Side-chain changes in a minibinder for a FAS1-like dehydratase domain

The target is a FAS1-like dehydratase domain-containing protein from Pseudonocardia.

Target sequence: MRVGPTFASRLAPVSDPYEVGREAIRAFAAAVGEPDPVYRDPDAARAQGHPDVIAPPTFVVSLTMRSEVQAAADAFGDIDIADVLHRDQSVVYSRPVRAGDRLVVTSGVSSREVDGRRLLALESDVRTTDGEHVCTTNSAVVYSGPVTR

Starting minibinder: MSEYKITVYNVERLDDDDDDDDVLGLALMRDDDGRYFLIRMRRDGDDDDIIIIPSSDVRLDGDDVTYYDPDLKRWMEGRIRR

Predicted starting complex, target first:
Amino acid sequence: MRVGPTFASRLAPVSDPYEVGREAIRAFAAAVGEPDPVYRDPDAARAQGHPDVIAPPTFVVSLTMRSEVQAAADAFGDIDIADVLHRDQSVVYSRPVRAGDRLVVTSGVSSREVDGRRLLALESDVRTTDGEHVCTTNSAVVYSGPVTR
Amino acid sequence: MSEYKITVYNVERLDDDDDDDDVLGLALMRDDDGRYFLIRMRRDGDDDDIIIIPSSDVRLDGDDVTYYDPDLKRWMEGRIRR
Repeated sequence: MRVGPTFASRLAPVSDPYEVGREAIRAFAAAVGEPDPVYRDPDAARAQGHPDVIAPPTFVVSLTMRSEVQAAADAFGDIDIADVLHRDQSVVYSRPVRAGDRLVVTSGVSSREVDGRRLLALESDVRTTDGEHVCTTNSAVVYSGPVTR
Repeated sequence: MSEYKITVYNVERLDDDDDDDDVLGLALMRDDDGRYFLIRMRRDGDDDDIIIIPSSDVRLDGDDVTYYDPDLKRWMEGRIRR
């Protein structure tokens, strides 16, 4: 058994489309302490009815975060992440991300003022290059910084 | 369809005089199961611009966050921004 102490994990660079590999899933699962064999052993995943290893539910955040930062920059100019106070996110899956997926992330951002604070709403659509919906994320972000025009 | 809730806390590094401008962001992630980890994003990285720092390398005390940075090879201090 190669399970040992949890180590920091460096995620592979994100490309467009992003091809999900078994090793990226395994590294992420190890880093977040997810021991279930469905995240690392294809035979275990197939026994559970999946075509290949699946990713933990939080795996997609690294993909959507990069896309959402870019979308915010495009809409509002450079957004300083240091001015983001907190973020609540929901992820709604049609199915898990799995090894072999080729994913495209499309993100949008809007803002409004509520009770004197600026709220950003971020939404990401994650689907395969064949058009199959995998998940949608929605984030509510409290932003304290300036927004350039 | 299934739904997962994730809370992301922005963590401010407390190294005001640090020349390490490569860090784009530092975020503490918490999921529905109470698991957490830290994400460190770097601006000038090539293939290695997101690192997941496991909870075993993170210590939380209220809003104070201490974490081991494997690139800097030392413990760093941060604070959850409110």

Every structure here is computed, and every verdict on binding comes from a prediction about the interface, not from a measurement.

The first trial combines M1L, Y4W and M41E and is predicted to be harmful. In the starting design, the binder's Tyr4 rests against the target's Pro57 and Tyr93, Met1 against Val92 and Ser94, and Met41 against Met65. The variant cannot be placed reliably, so the cause is uncertain, though a charged glutamate seems a poor partner for the target's oily methionine. The starting design remains the baseline.

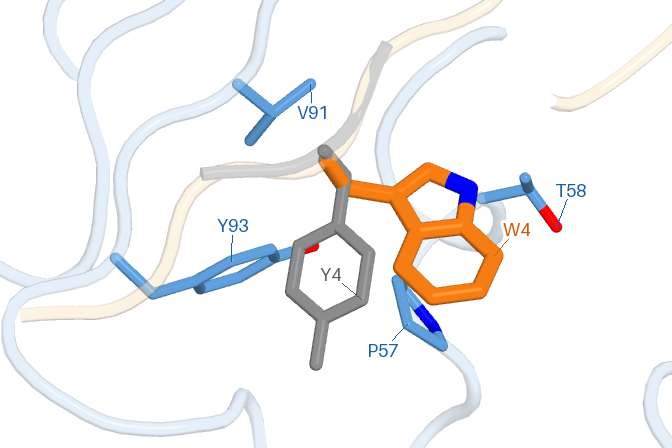
Y4W beside the target's Pro57, Thr58, Val91 and Tyr93, with the old side chain gray, the new one orange and the target's residues blue. Dashes in these pictures mark polar contacts in a single prediction; the discussion ignores those that don't recur across predictions.

Trial 2, with F37E, I53A and R81H, is computed to be strongly unfavorable, and again no trustworthy complex emerges. The binder's Phe37 had covered the target's Val32 and Thr58, Ile53 had grazed Ala8, and Arg81 had hydrogen-bonded to the Ala82 backbone. Putting a charge where the aromatic ring sat is the likeliest problem.

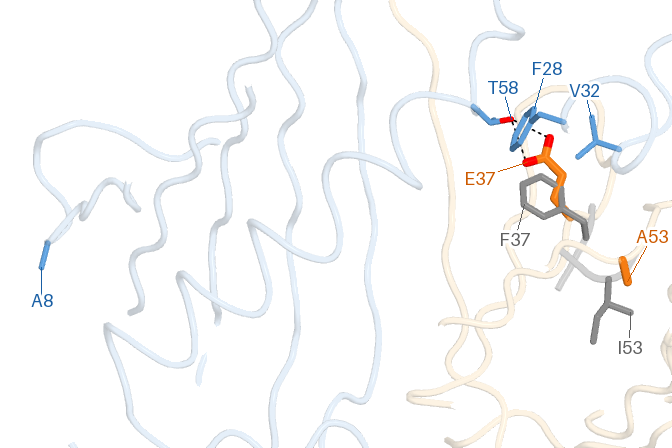
F37E and I53A with the target's Ala8, Phe28, Val32 and Thr58.

G25L and A27T, in trial 3, are predicted to be helpful. On the binder's second strand, Gly25 hardly reached the target's Ile81, whereas leucine settles against both Ile81 and Met65. Thr27 adds only a glancing touch on Met65. Filling a hydrophobic gap probably explains the gain, and both substitutions enter the baseline.

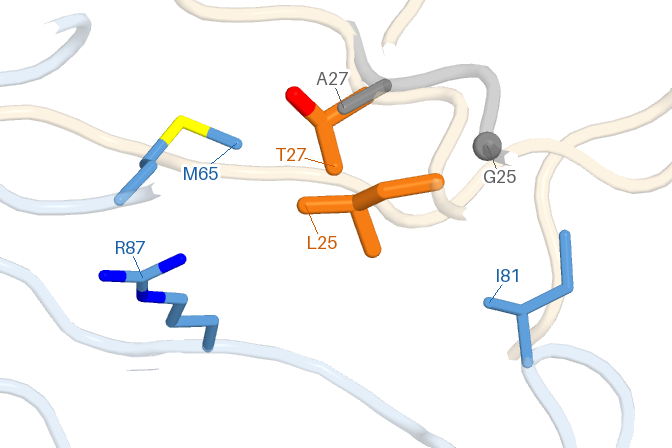
G25L and A27T near the target's Met65, Ile81 and Arg87.

Trial 4 pairs V8E with I52Q and is computed to be unfavorable. The binder's Glu8 gains a salt bridge to the target's Arg87 and a hydrogen bond to Gln89. Gln52 bonds to the target's Ser9 and Ser62 and stays beside Phe28, but loses the isoleucine's contact with Ala31. Polar groups must shed water to make such bonds, so they may not repay the lost nonpolar contact.

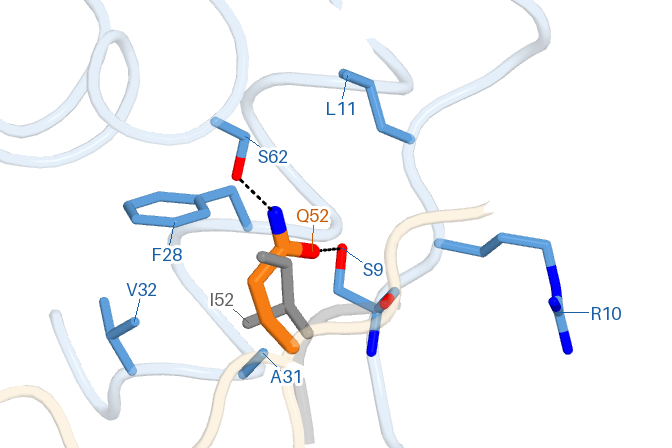
I52Q among the target's Ser9, Phe28, Ala31 and Ser62.

In trial 5, N10D, L25M and D57H are predicted to be harmful. The binder's Asp10 trades the asparagine's hydrogen bond to the target's Val84 backbone for one to His86, and position 57 stays peripheral. Met25 keeps the target's Met65 but lets go of Ile81, which may undo part of what leucine contributed.

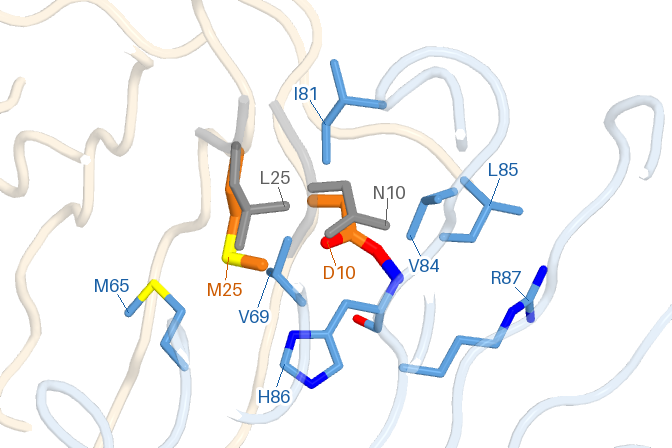
N10D and L25M with the target's Met65, Ile81, Val84, Leu85 and His86.

Trial 6 brings Y4H, V8P and I50P, a set computed to be favorable. The binder's His4 keeps the backbone pairing with the target's Val91 and lies against Tyr93 as well as Pro57. Where Val8 met only the target's Arg87, Pro8 spans His86, Arg87 and Asp88. Pro50, unable to donate a backbone hydrogen bond, gives up the target's Leu11 and Arg66 for Ser62, while the binder's Ser55 gains hydrogen bonds to the Ala31 backbone. The credit cannot be divided, and all three are carried forward.

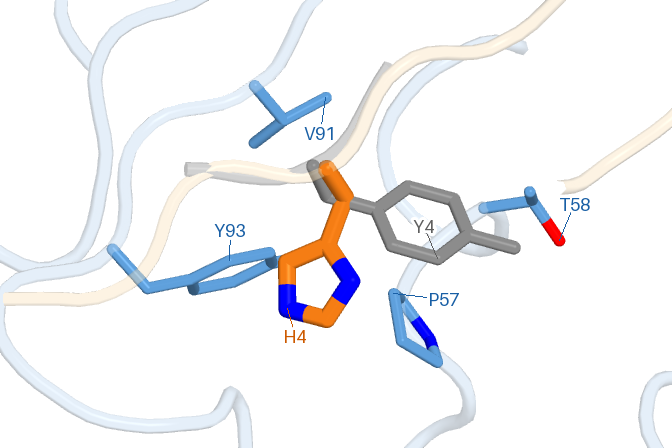
Y4H beside the target's Pro57, Thr58, Val91 and Tyr93.

N10V, L24R and R81F make up trial 7 and are predicted to be very harmful. The binder's Asn10 and Arg81 had hydrogen-bonded to the target's backbone at His86 and Val84, which valine and phenylalanine side chains cannot do. Arg24 leaves the target's Ile81 for Val69 and a salt bridge with Asp78. The exposed backbone here seems to need polar partners.

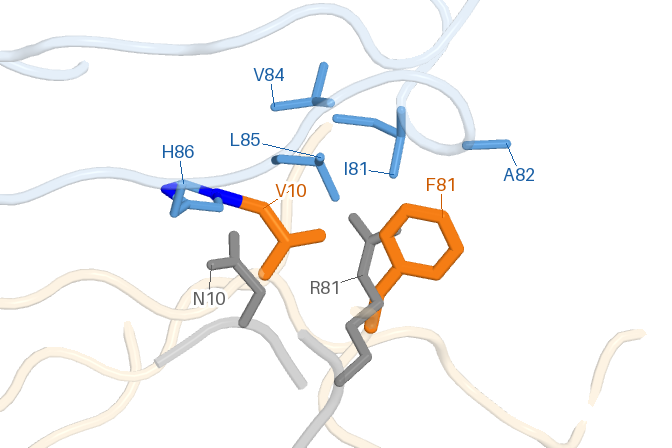
N10V and R81F along the target's Ile81, Ala82, Val84, Leu85 and His86.

For trial 8, the combination of S2R, F37L and P54D is computed to be unfavorable. The binder's Arg2 preserves the backbone bond to the target's Tyr93. However, Leu37 retains only Thr58 from the target patch that phenylalanine covered, losing Phe28 and Val32, and Asp54 merely skims the Ala31 that proline leaned on. Thinner hydrophobic coverage is a plausible cause.

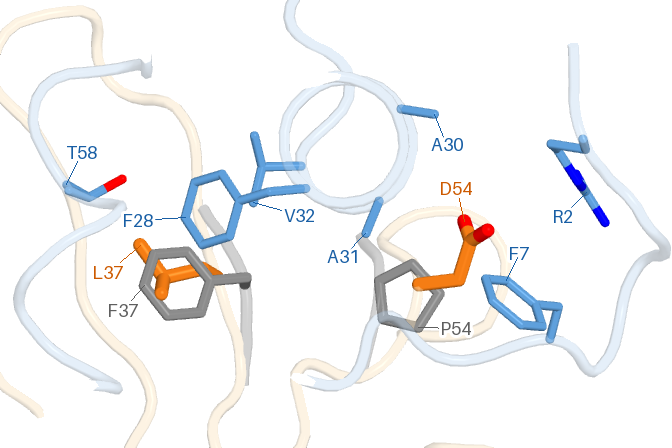
F37L and P54D near the target's Phe28, Ala30, Ala31, Val32 and Thr58.

Trial 9 tries P8Q with P54Y and is predicted to be very harmful. The binder's Gln8 hydrogen-bonds to the target's Arg87 through both backbone and side chain, but lacks proline's contacts with His86 and Asp88. Nearby, the binder's Asn10 loses its bond to His86, and Ile6 its side-chain contact with Gln89. Tyr54 still reaches the target's Ala31 and adds Ala30, so the trouble may lie along the first strand.

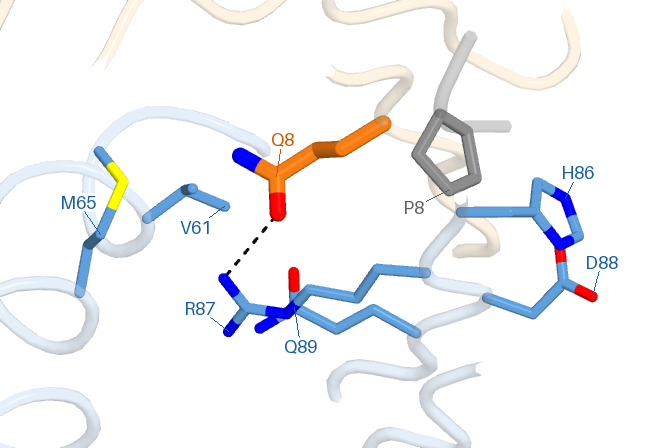
P8Q beside the target's His86, Arg87, Asp88 and Gln89.

E12Q and D48L, in trial 10, are predicted to be harmless, with no real gain. The binder's position 12 has no lasting contact either way. Leu48 newly meets the target's Arg66 and Val69, and the contacts do not explain why this brings no benefit. Neither substitution is kept.

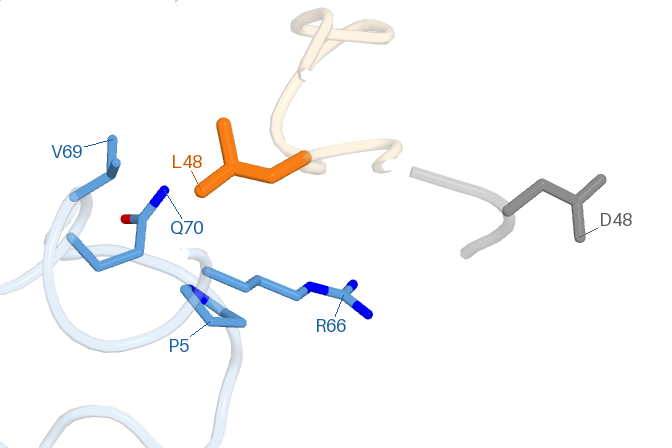
D48L near the target's Arg66, Val69 and Gln70, with the old binder laid onto the new pose.

Trial 11, M29F with R82H, is computed to be favorable. The binder's Met29 only brushed the target's Val61, Met65 and His86, while phenylalanine sits firmly against them. His82 just grazes the target's Leu85, so the broad, rigid ring filling spare room is the more likely source of the gain. Both join the baseline.

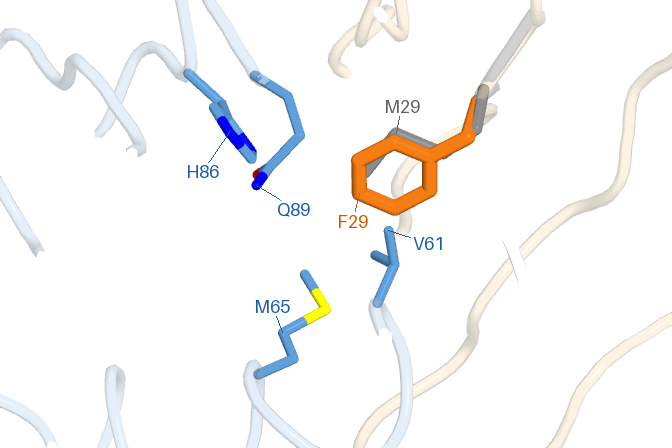
M29F among the target's Val61, Met65, His86 and Gln89.

In trial 12, L24Q and F37M are predicted to be harmful. The binder's position 24 is marginal before and after. Met37 keeps the target's Phe28 and Thr58 but swaps Val32 for Val61, and the binder's Leu25 and Phe29 slip off Met65 and His86, respectively. As with leucine, being hydrophobic may not be enough to replace the ring at 37.

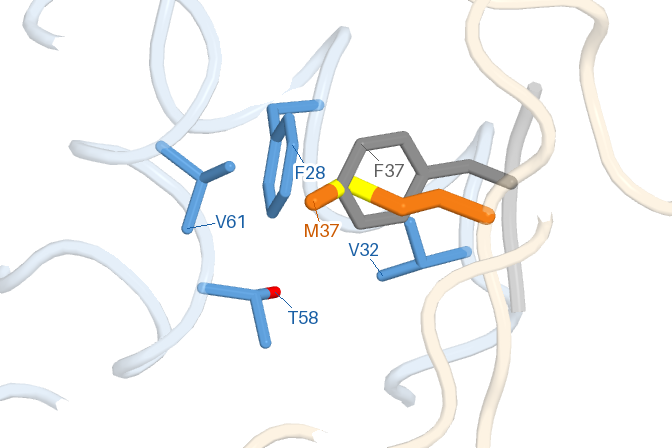
F37M with the target's Phe28, Val32, Thr58 and Val61.

H4N, I6K and D49E together are computed to be strongly unfavorable in trial 13, leaving the binder's placement uncertain. Its His4 and Ile6 had paired with the target's strand at Val91 and Gln89 while covering Pro57, Tyr93 and Thr58, and Asp49 had bonded to Arg66 through its own backbone. Losing a ring and putting a charge in place of isoleucine could unsettle the strand pairing.

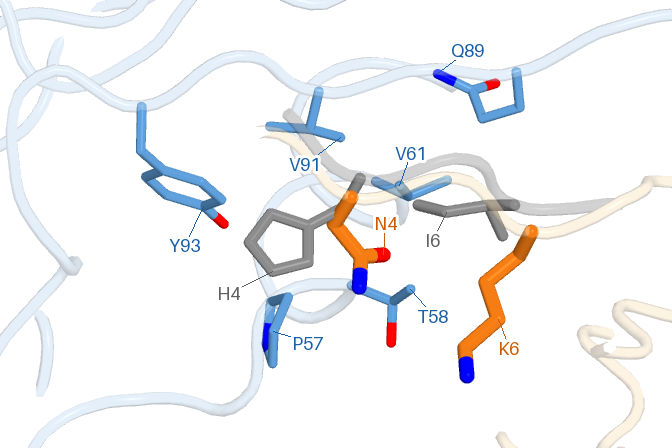
H4N and I6K near the target's Pro57, Thr58, Gln89, Val91 and Tyr93.

Trial 14, with S2T and E12Q, is computed to be neutral. The binder's Thr2 makes the same backbone bond to the target's Tyr93 as serine, a bond that needs no particular side chain, and Gln12 stays clear of the target. The baseline is unchanged.

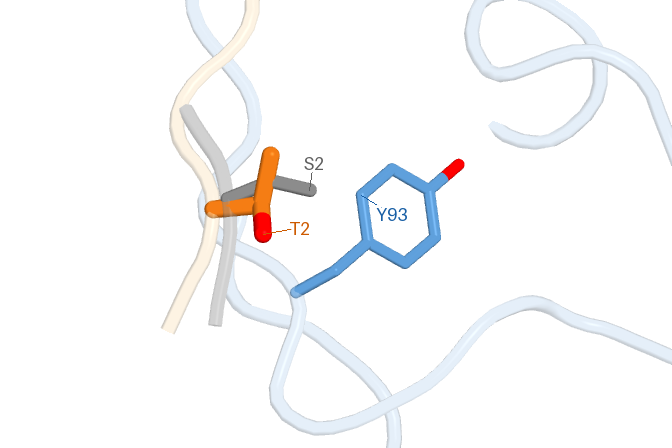
S2T beside the target's Tyr93.

The substitutions in trial 15, D31L and M41I, are predicted to be harmful. The binder's Leu31 makes firmer contact with the target's Thr58 than aspartate did. But Met41 had stretched across the target's Met65, Arg66 and Val69, and the shorter, branched isoleucine reaches only Met65. That lost reach may outweigh the gain.

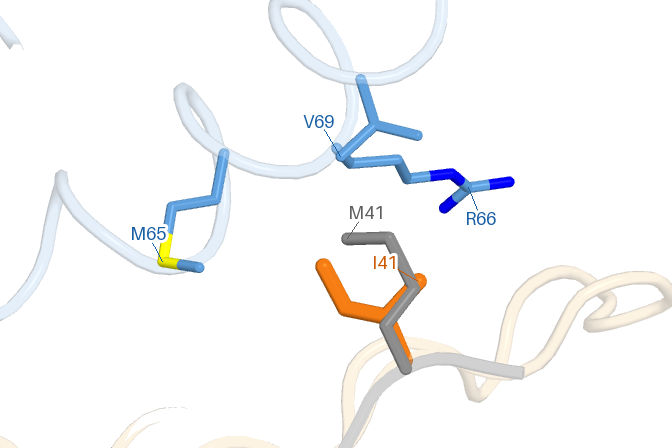
M41I with the target's Met65, Arg66 and Val69.

Trial 16 combines L25N and R35M and is computed to be strongly unfavorable. The binder's Asn25 hydrogen-bonds to the target's backbone at Ile81 and Val84 but abandons Met65. Met35 stays beside the target's Gly33 and Glu34, without arginine's hydrogen bond to the former or salt bridge to the latter. Either loss could account for the result.

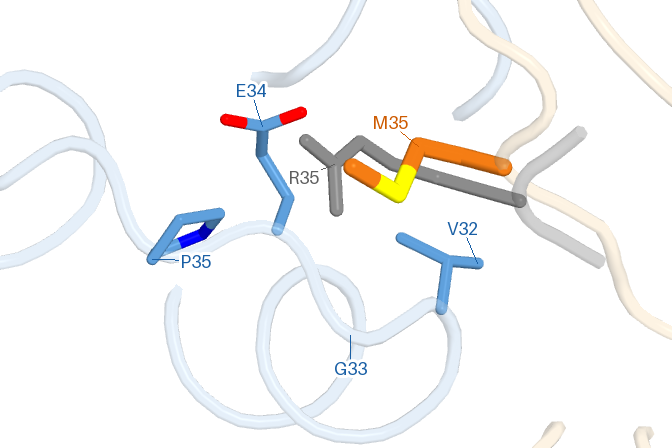
R35M near the target's Val32, Gly33, Glu34 and Pro35.

P8V, R35Q and Y36Q are predicted to be very harmful in trial 17. The binder's Val8 regains a backbone bond to the target's Arg87 but, like glutamine there, loses His86 and Asp88. Gln35 keeps the hydrogen bond to the target's Gly33 without the Glu34 salt bridge, and Gln36 loses tyrosine's faint contacts. The missing charge and narrower contact at position 8 may both matter.

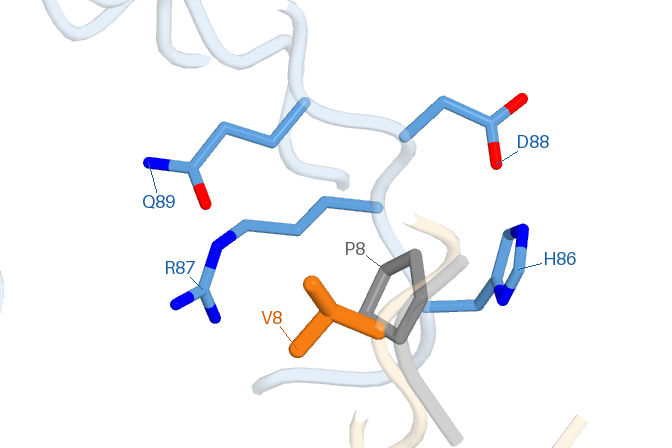
P8V beside the target's His86, Arg87, Asp88 and Gln89.

The best design is the one from trial 11, carrying Y4H, V8P, G25L, A27T, M29F, I50P and R82H. It is predicted to bind far better than the starting design, with a confidently modelled interface.

Final minibinder: MSEHKITPYNVERLDDDDDDDDVLLLTLFRDDDGRYFLIRMRRDGDDDDPIIIPSSDVRLDGDDVTYYDPDLKRWMEGRIRH

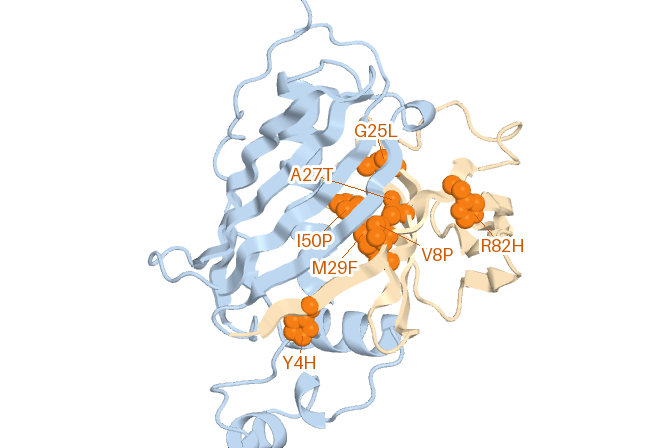
The whole final complex, with the target pale blue, the binder pale orange and side chains that differ from the start as orange spheres.

The predictions favor a binder whose first strand pairs with the target's Gln89, Val91 and Tyr93, with a compact ring at binder position 4, isoleucine at 6 and proline at 8. They also favor close-fitting hydrophobic side chains against the target's helices: Leu25 against Met65 and Ile81, Phe29 against Val61 and Met65, Phe37 over Phe28, Val32 and Thr58, Ile52 beside Phe28, and the long Met41 reaching Val69. Polar groups are preferred at the edges, where the binder's Arg35 meets the target's Glu34, and its Asn10 and Arg81 bond to exposed target backbone.

Because substitutions came in groups, these preferences are inferences. The predictions argue against putting charges into the hydrophobic contacts, shortening the side chains that fill them, removing the polar anchors, or giving up a close fit for extra hydrogen bonds.